A nanobody against phosphoinositide phospholipase C

Our target was an amniote phosphoinositide phospholipase C, possibly just one domain of the enzyme. The site combined residues from its strands with neighboring loops.

The target sequence: MRSYVSFLFMQLISGYQLPPSNLSRTNKADPLVQIEIHGVPEDQVKQQTCVIKSNALCPRWNETFTFNVQVPELALVRFAVEDQISLAANEFLGQYTLPLLCMNKGYRHVPLFSKLGDRLDPASLFVYIWYY

The starting nanobody: QVQLQESGGGLVQAGGSLRLSCAASGRTSNINTMGWFRQAPGKEREFVAAISWSDGSTYDADSVKGRFAISRDNAKNTVYLQMNSLKPEDTAVYYCAATRGRYTTLREEYANYWGQGTQVTVSS

Predicted structure:
């Protein structure tokens, strides 16, 4: 018996006014974005963008990601923005998590939140999302 | 896809020096950051040093800063760890590790490739 696998396509285009980290000065972060799928064990995966040097204001990644998701009904998609502070460590800047099936298709702004759930306005990501 | 092979481990007296090598083979064009971890008996594996393939920048753990130096030979796809002023606390299995593609931070959970390890023993 063959199982159906959903296909998630995502383009991580850019960030906007990413939050400062404890170890970086404002506007000087080296940001990257982790894209994580959480769900059944077979679907658990993460991918990330490259690091953009010294630009928290308007970093542009313009990178494309694809995911095969076996059980999309249980899948969560997490965006985690980090600052690369050294070759050995990253620092959290902000995140957003939502169910895969709640994601709207097309060009979207993704709001960013602290670990405590506080909105980090105006920090956001600009993405393109498609799935079927 | 990428194989990492360590060499240069061995037994050395405290205060001595040793140089580890890690040669990368296979699809090495995709490697971004290479470096070293170590694991002493009964302890967690810990970061030692890393070097970026793109710009040659380096980072050393505080416990080895000033004593160890990481370097790279671009032509040989090889990284080196020069270990000076060795202490008995440096006794461990040293593992070469590398990230690929977009993964630039060398953390244990992000490393795509690992060597088999080489034993370094520092006697007092």

All the structures and binding outcomes here were computed, and none was measured. Numbering runs sequentially along each chain, without an antibody scheme.

At the start, the binder's CDR2 and framework Phe47 lay against the target's Leu87 and Ala88. CDR3 met that loop too, and reached across to target Gln48 through Val51 and Glu63. Each mutant was made from the best design so far, which I'll call the parent.

The first mutant carried Ile51Leu, Arg102Lys and Tyr103Ile, and per the model, it probably gained affinity. In CDR3, Lys102 kept the salt bridge to target Glu63, though a backbone hydrogen bond to Gln48 was missing. Ile103 still leaned on target Gln48 but lost tyrosine's hydrogen bond to the Lys46 backbone. Position 51 in CDR2 only grazed target Leu87 either way. These contacts didn't explain the gain, and all three mutations went forward together.

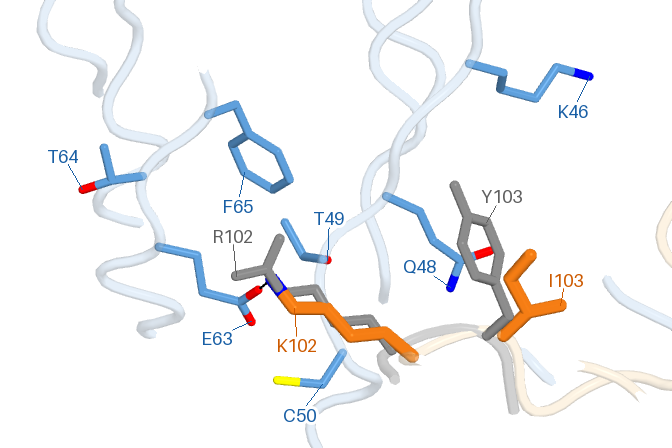
Arg102Lys and Tyr103Ile near target Lys46, Gln48 and Glu63, with old side chains gray, new ones orange and target residues blue. Here and below, any dashes link polar atoms that lie close in one sampled model; the text goes by what most predictions agree on, which may be fewer bonds.

With Thr33Leu, Ala50Ser and Leu106Ile present, the binder's hold was predicted to loosen greatly, and no reliable pose emerged. All three positions had bordered target Leu87: Thr33 in CDR1 brushed it, Ala50 in CDR2 rested against it, and Leu106 in CDR3 hydrogen-bonded to it, backbone to backbone. Reshaping that leucine's surroundings may have spoiled the fit.

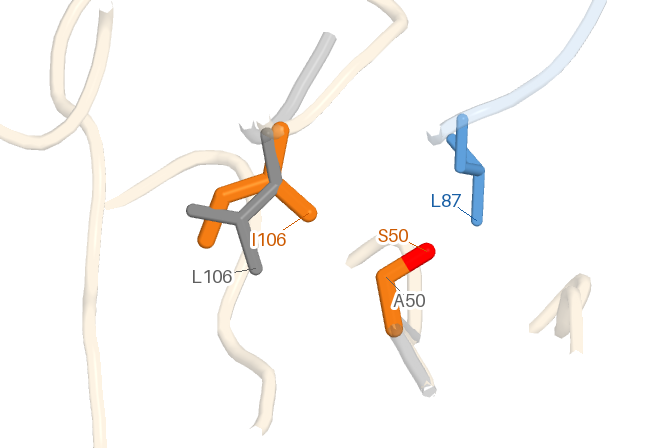
Leu106Ile and Ala50Ser on the parent's pose, beside target Leu87.

The Ala50Leu mutant was one to drop, with far worse predicted binding. The model couldn't place it with confidence. Alanine's methyl group had already reached target Leu87, so I'd infer there was no room for a larger side chain, even a hydrophobic one.

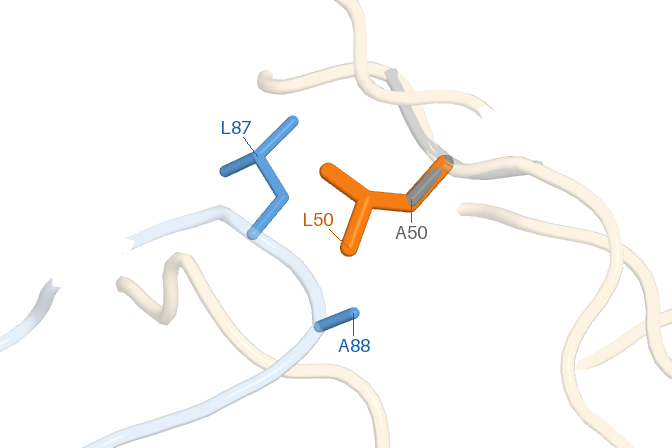
Ala50Leu on the parent's pose, beside target Leu87 and Ala88.

Modeling suggested that, upon Tyr59Phe, Leu106Gly and Arg107Gln, the binder lost a great deal of affinity, leaving its pose uncertain. Tyr59 in CDR2 had covered target Ser86 through Ala88, and Arg107 in CDR3 had formed a salt bridge with target Glu82. Glutamine removed that charge, and glycine may have slackened the backbone that bonded to target Leu87, but the effects couldn't be separated.

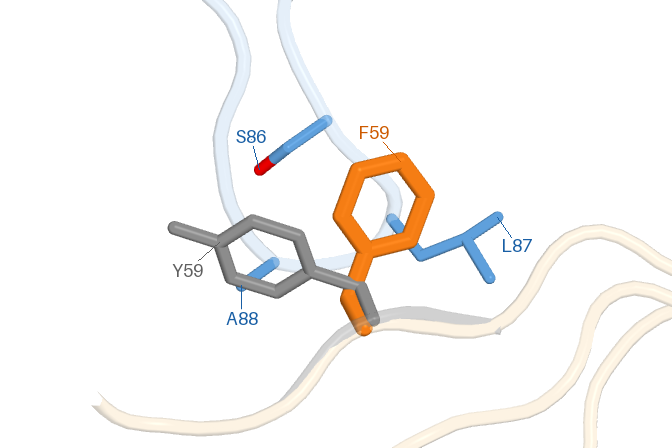
Tyr59Phe on the parent's pose, with target Ser86, Leu87 and Ala88.

After Leu51Ala, Tyr59Asn and Tyr110Phe, the modeled interface was plausibly as stable as before, so the parent stayed. Ala51 still grazed target Leu87. Asn59 covered less of the loop but hydrogen-bonded to the Leu87 backbone, perhaps in compensation. In CDR3, Phe110 lay against target Gln34 and Lys46, without tyrosine's hydrogen bond to the lysine.

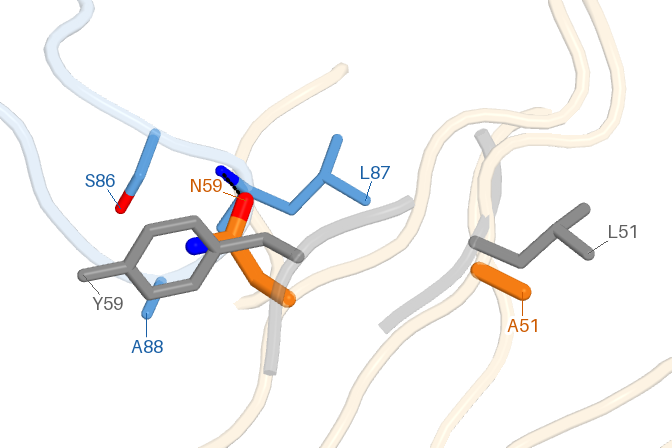
Tyr59Asn and Leu51Ala with target Ser86, Leu87 and Ala88.

Next came Tyr110Asn, and predicted affinity increased relative to the parent. Tyrosine had touched and hydrogen-bonded to target Lys46, whereas the smaller asparagine made no lasting contact with the target. The contacts offered no reason for the improvement. This mutant became the parent.

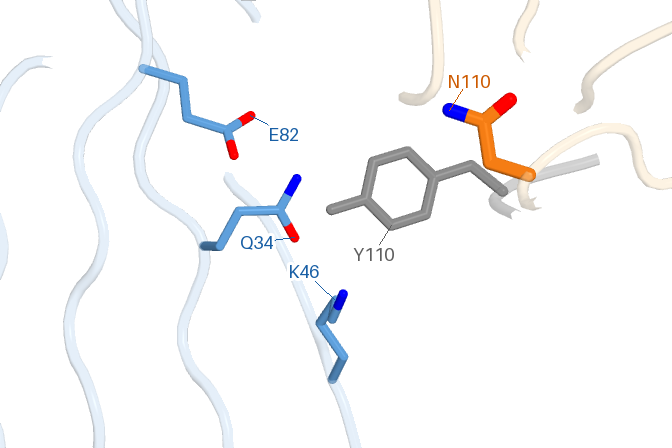
Tyr110Asn with target Gln34, Lys46 and Glu82.

Per the model, Lys102Phe probably lowered affinity sharply, and it yielded no trustworthy pose. In the current parent, Lys102 lay along target Thr49 and Cys50, paired with Glu63, and bonded to Gln48 through its backbone. A rigid, uncharged ring could not replace that salt bridge, which may explain the loss.

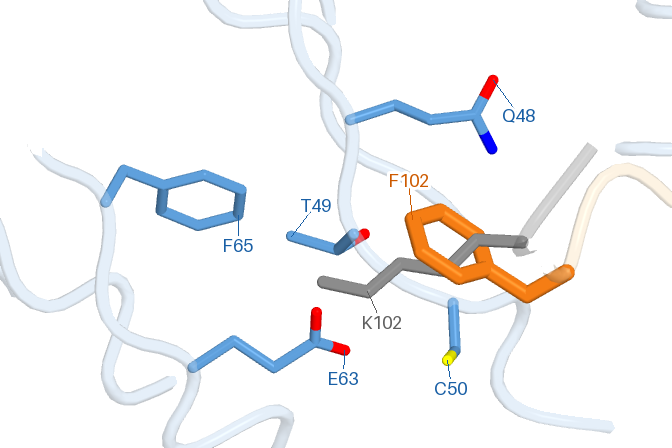
Lys102Phe on the parent's pose, near target Gln48, Thr49, Cys50 and Glu63.

With Lys102Gly, Ile103Leu and Thr104Gln in place, the binder's grip was expected to weaken severely. Its placement was unresolved. This stretch of CDR3 had supplied the salt bridge to target Glu63, contact with Gln48 and a hydrogen bond to Gln84. Losing lysine was a likely contributor, though either neighboring mutation could have added to the damage.

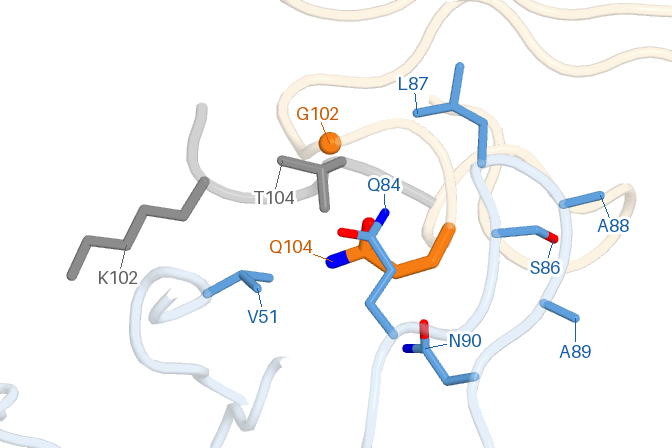
Lys102Gly and Thr104Gln on the parent's pose, with target Val51, Gln84 and Ser86 through Asn90.

The Arg107Leu mutant brought no real gain or loss in predicted binding, and it wasn't kept. By now, Arg107 no longer paired with target Glu82 and only skimmed Ala88. Leucine likewise skimmed Ala88 and Ala89, suggesting that this parent had little use for a charge there.

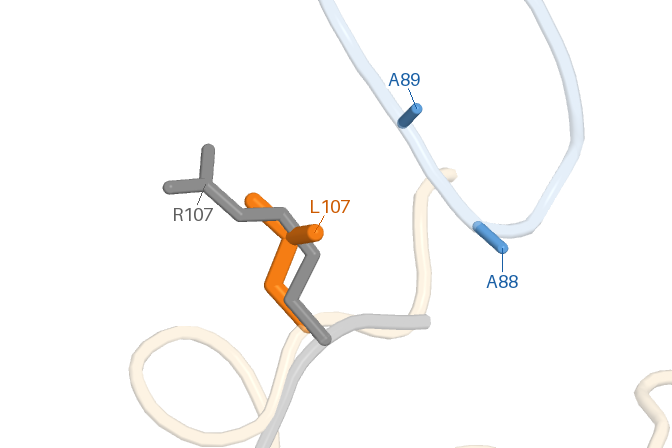
Arg107Leu beside target Ala88 and Ala89.

Modeling suggested that, upon Lys102Leu, the binder lost much of its affinity, and no convincing pose was found. Leucine offered hydrocarbon, as lysine's stem had against target Thr49 and Cys50, but it was shorter, branched and had no charge for Glu63. Hydrophobic character alone was apparently not enough.

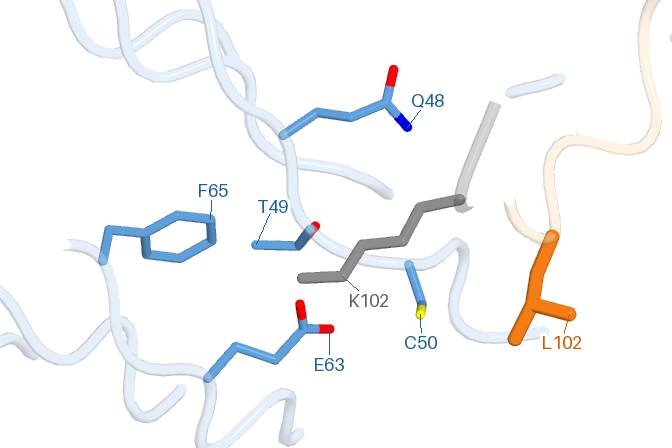
Lys102Leu on the parent's pose, near target Thr49, Cys50 and Glu63.

After Thr33Phe, Ser57Asp and Tyr59His, the computed interface was plausibly far less stable, with no dependable pose to inspect. Thr33 and CDR2's Ser57 had been at the fringe of target Leu87, while Tyr59 covered the loop. Added bulk, a negative charge near the leucine, or the smaller ring could each have been responsible.

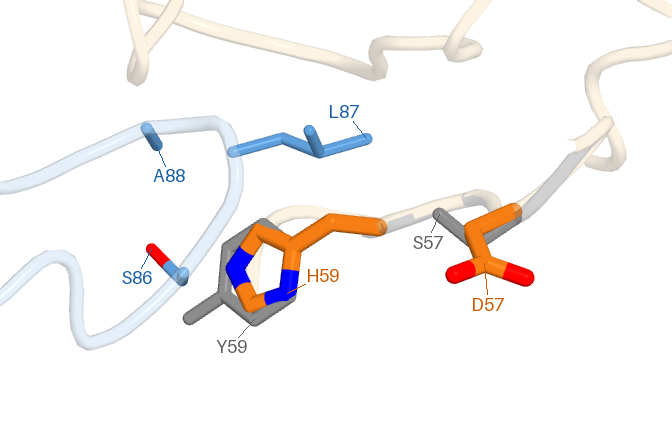
Tyr59His and Ser57Asp on the parent's pose, with target Ser86, Leu87 and Ala88.

Then came Thr33Leu, Tyr59Phe and Thr105Gly, and predicted affinity fell far below the parent's. The model settled on no firm pose. Thr105 in CDR3 had hydrogen-bonded to target Gln84 and Asn90 while nestling against Ala88 and Ala89. Glycine removed both its hydroxyl and its methyl, a plausible cost, though the other two mutations remained suspects.

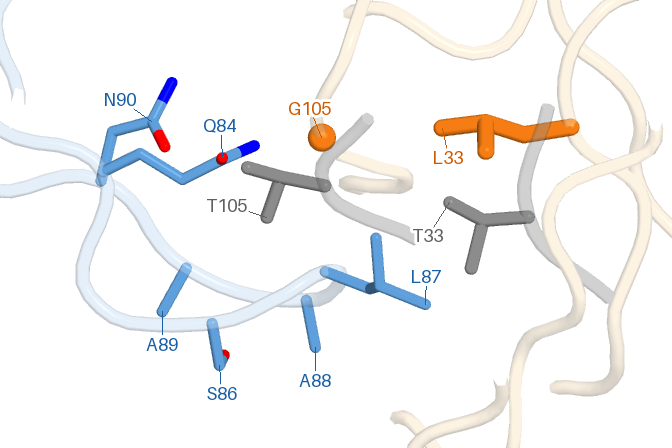
Thr105Gly and Thr33Leu with target Gln84 and Ser86 through Asn90.

Per the model, Thr104Pro probably lowered affinity. Threonine had hydrogen-bonded to target Gln84, whereas proline simply pressed against Val51 and Gln84. Proline has neither a hydroxyl nor a backbone NH to donate, and its extra packing apparently didn't repay the lost bond.

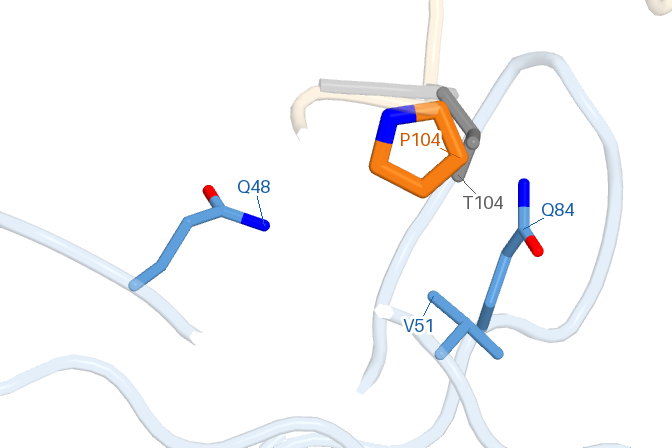
Thr104Pro with target Gln48, Val51 and Gln84.

With Thr33Ile present, the binder's hold was predicted to loosen. Either residue only brushed target Leu87, but contacts shifted in CDR3. Thr104 gained contact with target Val51 and a backbone hydrogen bond to Gln84, while Thr105 met Leu87 and lost its own bond to Gln84. The larger side chain may have acted indirectly, by nudging CDR3.

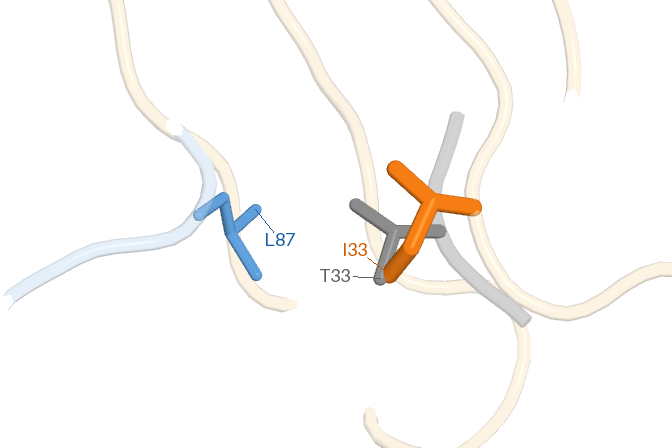
Thr33Ile beside target Leu87.

The Thr105Tyr mutant was set aside, with much weaker predicted binding. Tyrosine hydrogen-bonded to target Gln34 and Asn90 and lay against Gln84 and Leu87, but it gave up threonine's bond to Gln84 and its contacts with Ala88 and Ala89. I'd infer that the compact fit mattered more than the new contacts.

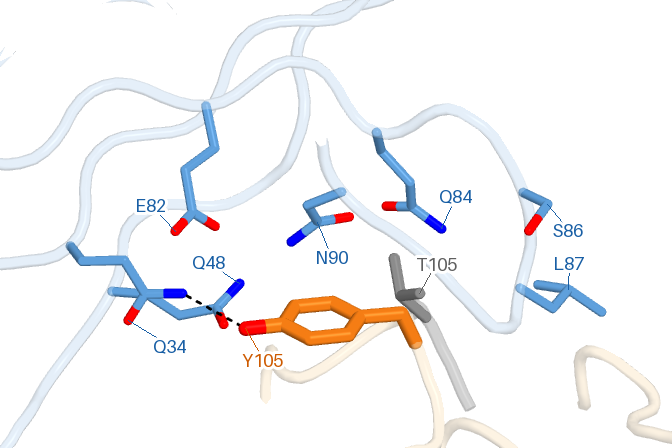
Thr105Tyr with target Gln34, Gln84, Leu87 and Asn90.

Modeling suggested that, upon Ser57Trp, Lys102Tyr and Thr104Ile, the binder lost affinity. Trp57 hardly reached target Lys53 and Leu87. Tyr102 stayed against target Thr49 and Cys50, so a ring could be accommodated here, but the links to Glu63 and Gln48 were gone. Ile104 met target Val51, and neither it nor Thr105 bonded to Gln84. Those polar losses together may account for the decline.

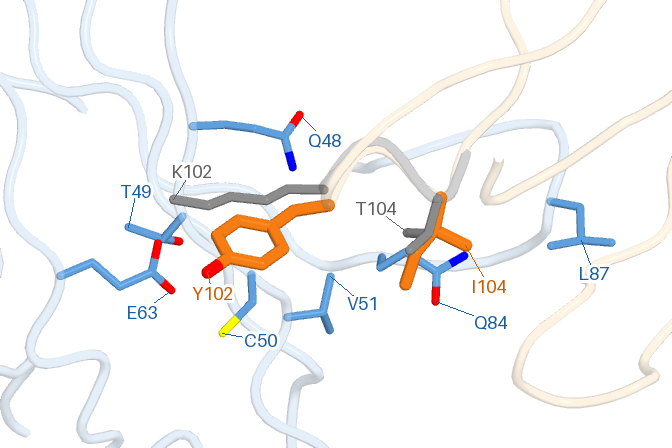
Lys102Tyr and Thr104Ile with target Gln48 through Val51, Glu63 and Gln84.

After Asn32Val, the modeled interface was plausibly more stable, and the mutation was kept. Neither residue at this CDR1 position made sustained contact with the target, and binder Asp55 actually lost a salt bridge to target Lys53. The contacts left this gain unexplained.

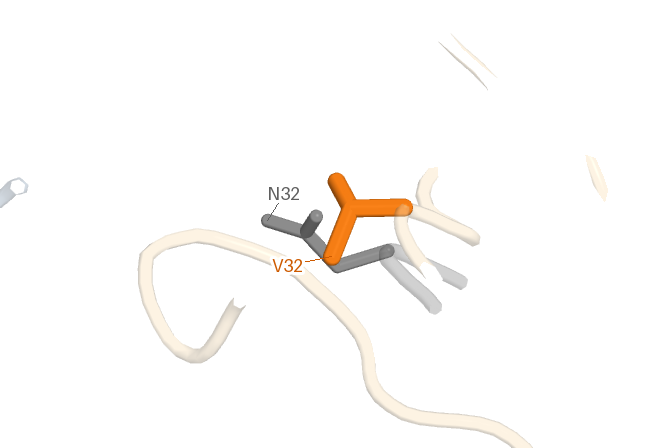
Asn32Val, with no target residue close enough to be drawn.

That mutant was the best overall, carrying Asn32Val, Ile51Leu, Arg102Lys, Tyr103Ile and Tyr110Asn. It was predicted to bind far better than the starting nanobody, with moderate confidence in its interface.

The final sequence: QVQLQESGGGLVQAGGSLRLSCAASGRTSNIVTMGWFRQAPGKEREFVAALSWSDGSTYDADSVKGRFAISRDNAKNTVYLQMNSLKPEDTAVYYCAATRGKITTLREENANYWGQGTQVTVSS

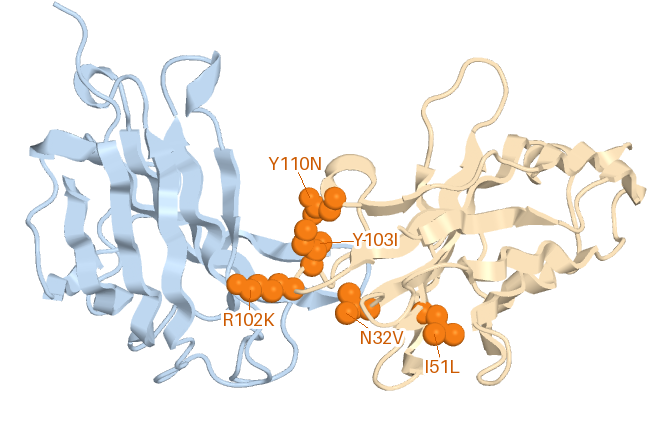
The final complex, with the target pale blue, the binder pale orange and side chains that differ from the start as orange spheres.

So what did this target want from a binder? In CDR3, the predictions favored a long, positive side chain at 102 facing target Glu63, small hydrogen-bonding threonines at 104 and 105 for target Gln84 and Asn90, and the backbone of Leu106 bonded to target Leu87. Around the target's Leu87 and Ala88, the favored design kept a small Ala50, flanked by Phe47, Ser52 and Tyr59, although asparagine at 59 was tolerated in one combination. Away from those contacts, the predictions preferred Val32 and Asn110, and accepted either arginine or leucine at 107.

They argued against bulk at binder positions 33, 50 and 105, against an uncharged residue at 102, and against trading the side-chain hydrogen bonds to target Gln84 for more packing.